# Side-chain swaps in a nanobody against a TaqI-like specificity domain protein

The target was the TaqI-like C-terminal specificity domain-containing protein from Caldiserica bacterium CG17_big_fil_post_rev_8_21_14_2_50_35_7.

Target sequence: MIILQFFAYLIKISSKYLLAILNSKLMSFYHKEKYLDPLKNLFQKILIANAKKFPIKIIPESEQQPLIKLVNKMLSLNKRLNEIGDKKTDERAGIEEEIKKTDNEIDELVYKIYGITDEEKKIIEESLK

Starting nanobody, numbered sequentially along the chain: QVQLVESGGGLVQAGGSLRLSCAASGSISSFLLMGWYRQAPGKQRELVAAIARRGFILYADSVKGRFTLSRDNAKNTVYLQMNSLKPEDTAVYYCNVEYDGSYWGQGTQVTVSS

A model of the two together, with the target as the first chain:
Amino acid sequence: MIILQFFAYLIKISSKYLLAILNSKLMSFYHKEKYLDPLKNLFQKILIANAKKFPIKIIPESEQQPLIKLVNKMLSLNKRLNEIGDKKTDERAGIEEEIKKTDNEIDELVYKIYGITDEEKKIIEESLK
Amino acid sequence: QVQLVESGGGLVQAGGSLRLSCAASGSISSFLLMGWYRQAPGKQRELVAAIARRGFILYADSVKGRFTLSRDNAKNTVYLQMNSLKPEDTAVYYCNVEYDGSYWGQGTQVTVSS
């Protein structure tokens, strides 16, 4: 019964969509702040987990596609970075800047999916400094 | 390209502990996800625990409170500390990395006897 329910969650979403959520600032903040009582109320509406589960928000596949595309871009950038090696060059710096931009785009979409307000976004990002 | 070396499996009595290790070639701080899956005979491969690049850790419900995932960036290694082991934890445990694609270790057997 429990295993079947867990599979139902995994089957309903793309592994790349899940990967984007797990790598977002929002999830980093949730992980960091799960030991701080004052911030639990800030996420109460997005933490339907009631239970011990972290709530991965399930959305229609068509709405997952923008994050899937950004994950594919991130994988491609990692491949380019791996191919050119560890030498600090202008080319490597350019790829690292694109990775940073792609991370920011993922973070913005995740905020949107979870309905994070601009005020909440400020709190999250200040906490992760 | 990414090479994964698993160790730490074996035979243990119920209630015992094991620590799995997965050493990766390259810097693990840049991997999007790294962790452990398991597959028991006659069952599908399932997530056990994984750590994302920015440090978020996901556990399967069946292992929460008993298993702890950690990483050592200096050694490019993740660890799975498995405590209070049960016979149902018996499986082949696979290390997995998501980076520029998906990479898998060869697996290590964990057998928990009653």

Every verdict on binding, like every structure, came from prediction rather than measurement.

## R54T

In the starting design, the first baseline, binder R54 in CDR2 formed salt bridges with target D103 and D107 and a hydrogen bond to the backbone of target N23. Swapping it for threonine was computed to be highly unfavorable. The mutant had no reliable pose, probably because a short, neutral side chain could not pair with the two aspartates.

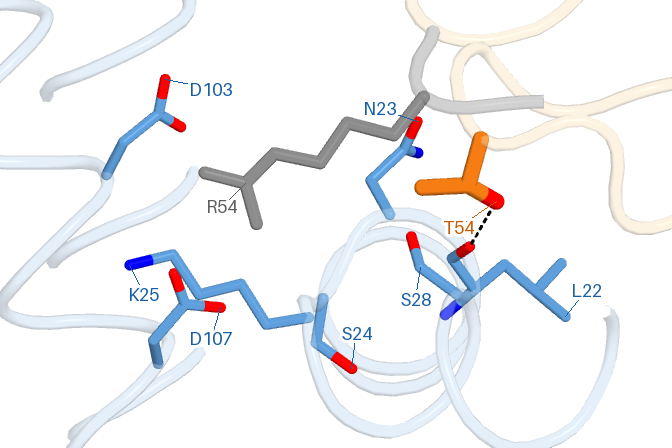
R54T near target N23, D103 and D107, with the old side chain gray, the new one orange and target residues blue. The close-ups each come from a single predicted structure, whose polar contacts are dashed; the text follows the consensus of the predictions, so the two can differ.

## S30T

Binder S30 in CDR1 only grazed target N78. The swap to threonine was expected to enhance affinity, and this mutant became the baseline. T30 rested against N78, perhaps helped by its extra methyl group. The pose also shifted: binder L32 traded target M74 for L75, binder Y37 met target I3, and binder R54 packed against target D103, while binder Y99 and D100 lost contacts with N78.

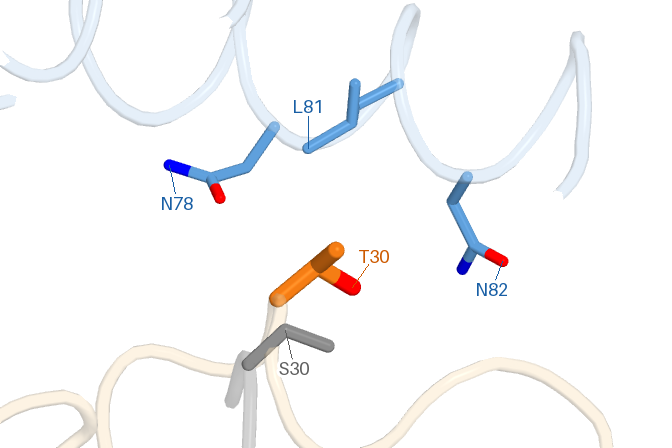
S30T beside target N78, L81 and N82.

## R53N

Asparagine replaced binder R53, a CDR2 residue with a salt bridge to target D103 and a backbone hydrogen bond to target N23. The swap was expected to hurt badly. No dependable complex emerged, suggesting that the charge pair helped anchor the loop.

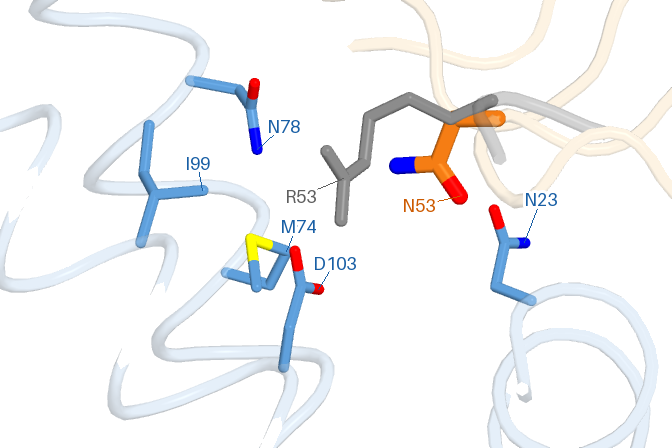
R53N overlaid on the baseline pose, near target N23, I99 and D103.

## F56L

Binder F56 in CDR2 lay against target L22, M27, Y30, H31 and F54. Leucine here was computed to be favorable and joined T30 in the baseline. L56 kept only the contacts with L22, M27 and H31, but others appeared: binder L58 met target L22, binder T30 met target N82, and the backbone of binder R54 hydrogen-bonded to target N23. A smaller hydrophobic side chain may have let the surrounding interface settle more closely.

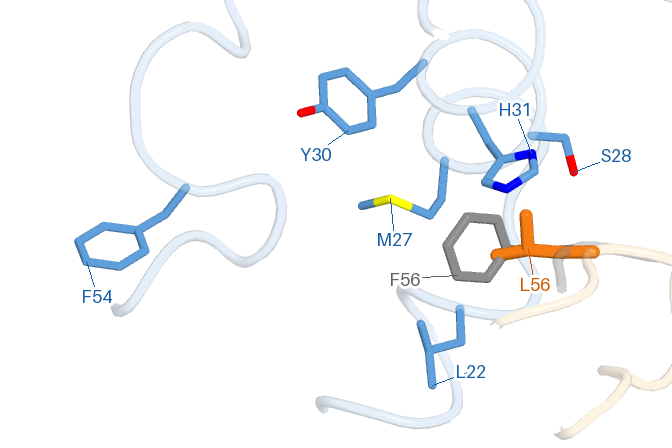
F56L among target L22, M27, Y30, H31 and F54.

## R53S

This mutant put serine in place of binder R53, the partner of target D103 and N23. It was expected to reduce affinity sharply, and the nanobody could not be placed with confidence. A small hydroxyl group probably offered neither the reach nor the charge to engage D103.

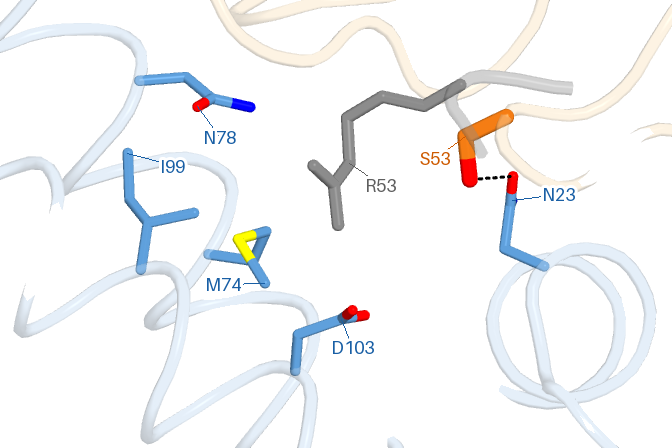
R53S with target N23, M74 and D103.

## Y99Q

Binder Y99 in CDR3 hydrogen-bonded to target N82 and to the backbone of target N78 and K79. A swap to glutamine was expected to hurt, so tyrosine stayed. Q99 merely leaned against K79, and binder E98 lost target L19. New packing of binder T30 against target L81 and binder D100 against K79 apparently could not make up for the missing hydrogen bonds.

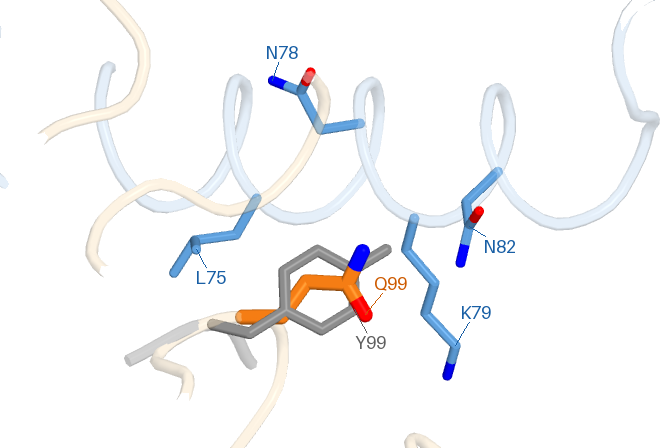
Y99Q beside target N78, K79 and N82.

## R53A

Alanine cut binder R53, which contacted target D103 and N23, back to a methyl group. The result was computed to be strongly unfavorable, with no trustworthy pose. Alanine could in principle still make the backbone bond to N23, so the lost side chain was the likelier cause.

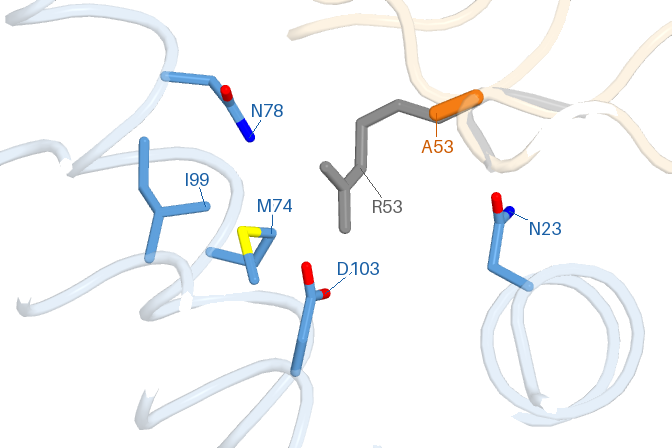
R53A overlaid on the baseline pose, with target N23, I99 and D103.

## N96M

Binder N96 in CDR3 had no lasting contact with the target. Changing it to methionine was expected to reduce affinity greatly. M96 made no steady contact either, and binder Y99 gained packing against target N78. These contacts did not explain the drop.

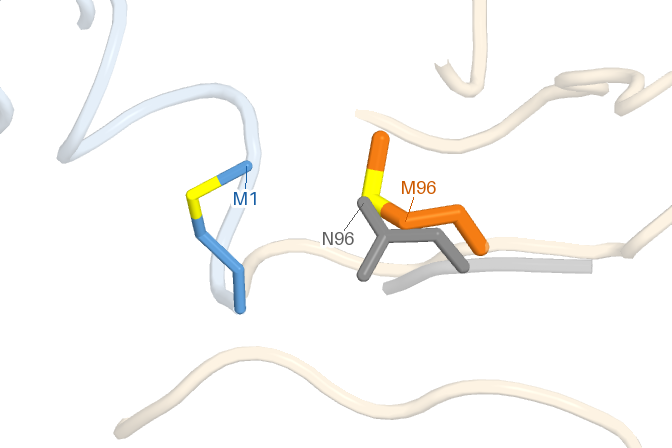
N96M near target M1.

## R54I

Isoleucine replaced binder R54, which bridged target D103 and D107, hydrogen-bonded to target N23 and sat near the like charge of target K25. This swap was computed to be very unfavorable and left the pose unresolved. Any relief from repulsion by K25 was probably small beside the loss of the salt bridges.

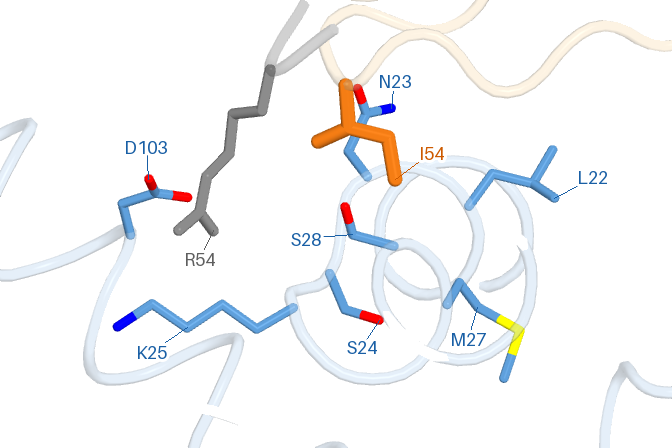
R54I among target N23, K25 and D103.

## I57F

Binder I57 in CDR2 used its backbone to hydrogen-bond to target H31. Phenylalanine was computed to be roughly neutral, and the baseline kept isoleucine. F57 only brushed H31, suggesting that this side chain contributed little to the interface.

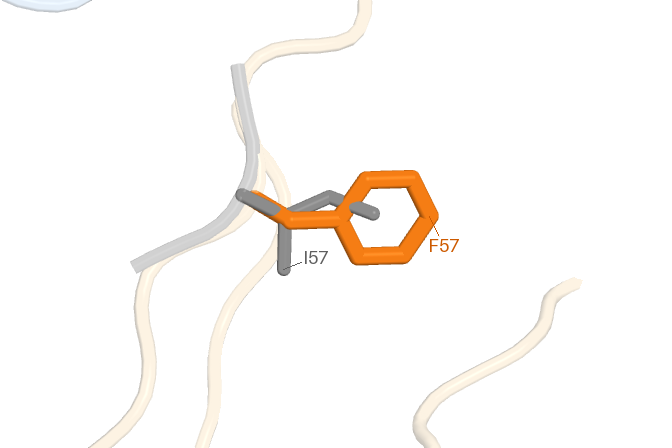
I57F, with no target residue close enough to be drawn.

## R53K

Lysine preserved the positive charge of binder R53, which paired with target D103 and bonded through its backbone to target N23. The swap was expected to hurt severely, and no convincing pose was found. Charge alone seemed insufficient: the site may need the longer reach of arginine or the hydrogen-bonding geometry of its flat guanidinium group.

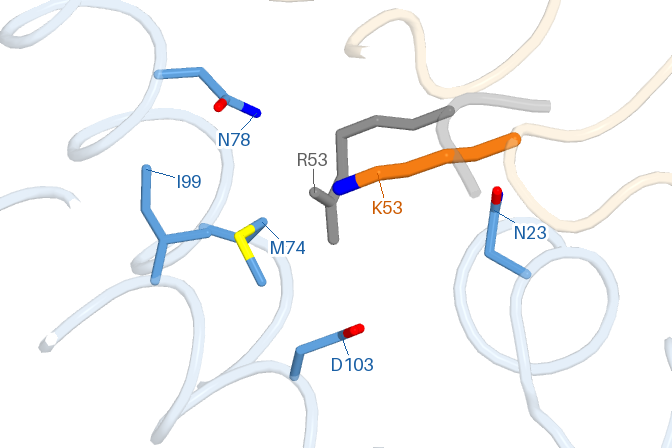
R53K near target N23, N78 and D103.

## L56Q

Binder L56, nestled against target L22, M27 and H31, was swapped for polar glutamine. The mutant was computed to be far less favorable. Q56 hydrogen-bonded to the backbone of target L22 and S24 and touched target M27, S28 and H31, but the pose moved. Binder D100 gained packing against target N78 and K79, while binder S27 and T30 lost hydrogen bonds to target N82, and T30 left N78. Satisfying an amide in this largely hydrophobic patch may have pulled CDR1 out of position.

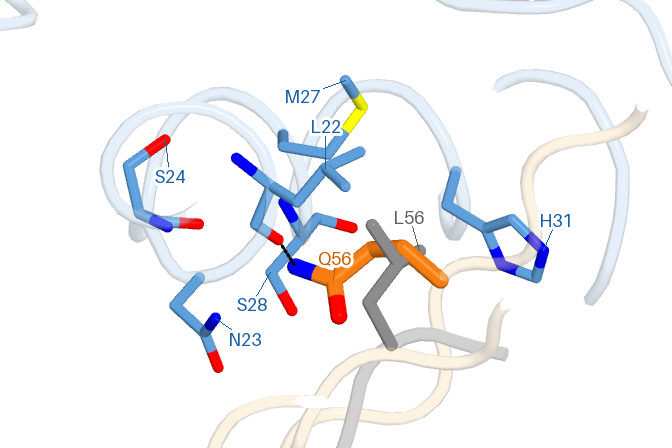
L56Q among target L22, S24, M27 and H31.

## N96R

Arginine added length and charge at binder N96, which had no steady target partner. It was expected to reduce affinity steeply. R96 found no partner either, and binder Y37 lost target I3, a small change for so large an effect. Together with the methionine result, this suggested that the compact asparagine might support the nanobody's own shape.

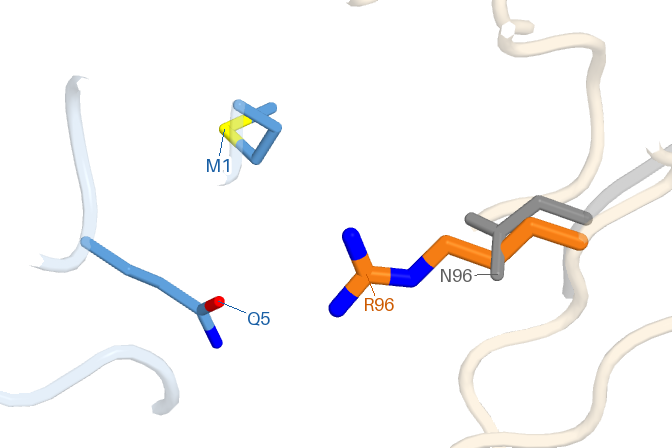
N96R near target M1 and Q5.

## T30R

Binder T30 lay against target N78 and N82 and hydrogen-bonded to the latter. Arginine in its place was computed to be deeply unfavorable, and the complex had no well-defined arrangement. A spot that accepted serine and preferred threonine probably could not accommodate a long, charged side chain.

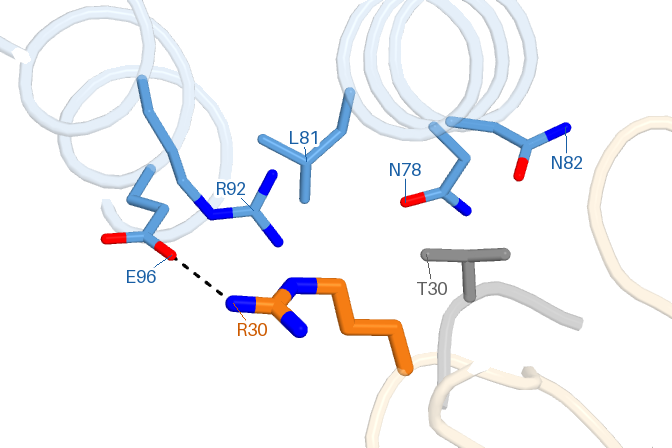
T30R with target N78, N82, R92 and E96.

## R54A

Alanine removed the side chain with which binder R54 reached target D103, D107 and the backbone of N23. This was expected to hurt a great deal, and no reliable pose remained. Because alanine is too small to crowd its neighbors, lost interactions were a likelier explanation than a clash.

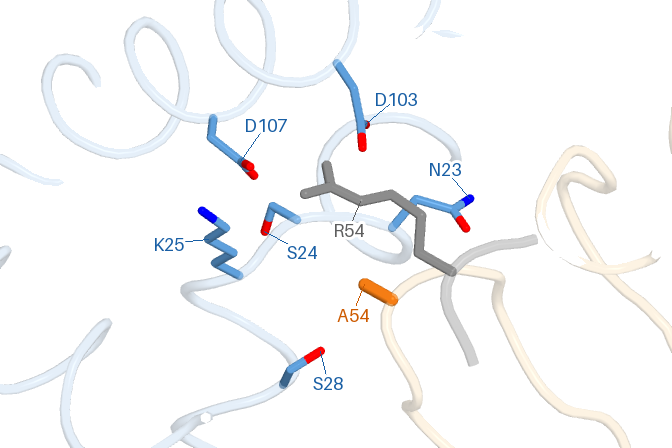
R54A beside target N23, D103 and D107.

## R54N

Asparagine offered a neutral hydrogen-bonding group where binder R54 engaged target N23, D103 and D107. The swap was expected to reduce affinity drastically, and the nanobody's placement was uncertain. Like threonine, isoleucine and alanine, asparagine presumably lacked the length and charge to hold the acidic pair.

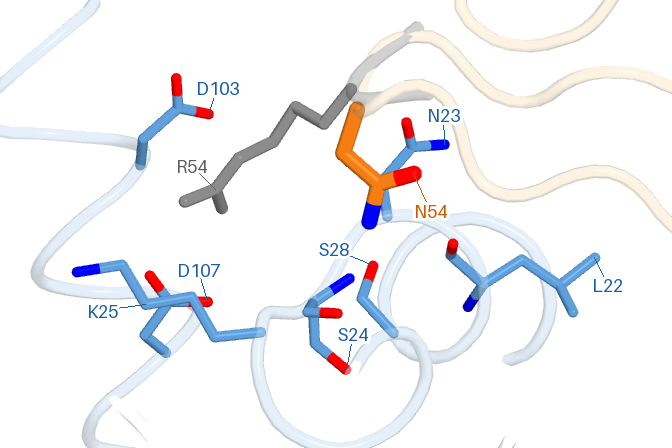
R54N overlaid on the baseline pose, near target N23, D103 and D107.

## The design with S30T and F56L

The best design carried S30T and F56L. It was computed to be far more favorable than the start, with a confidently predicted interface.

Final sequence: QVQLVESGGGLVQAGGSLRLSCAASGSISTFLLMGWYRQAPGKQRELVAAIARRGLILYADSVKGRFTLSRDNAKNTVYLQMNSLKPEDTAVYYCNVEYDGSYWGQGTQVTVSS

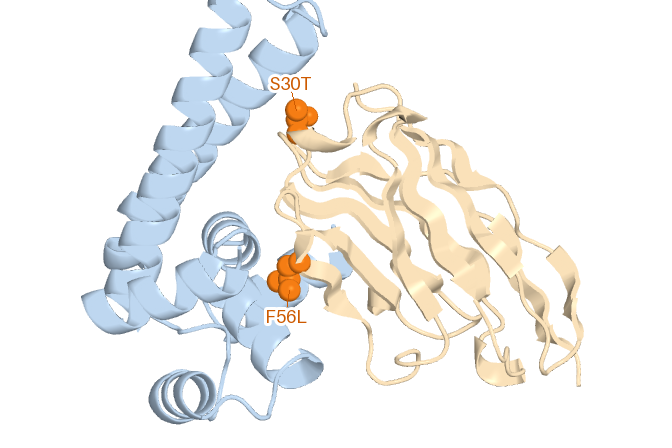
The whole final complex, with the target pale blue, the binder pale orange and the side chains of binder T30 and L56 as orange spheres.

## What the target wanted from a binder

The predictions favored arginine at binder positions 53 and 54, both engaging target N23 and D103, with R54 also reaching D107. Every replacement tried at either position was strongly disfavored, even lysine at 53.

At binder position 56, facing target L22, M27 and H31, they favored a medium-sized hydrophobic side chain: leucine surpassed phenylalanine and far surpassed glutamine. Along the target helix bearing N78, K79 and N82, they preferred small, hydrogen-bonding threonine at binder position 30 and tyrosine at 99. Binder L32 and L33 covered target L19 in the model, though neither was varied.

The predictions argued against a long, charged residue at binder position 30, glutamine at 56 or 99, and enlarging binder N96, which mattered despite having no steady target contact. Binder position 57 tolerated phenylalanine but gained nothing from it.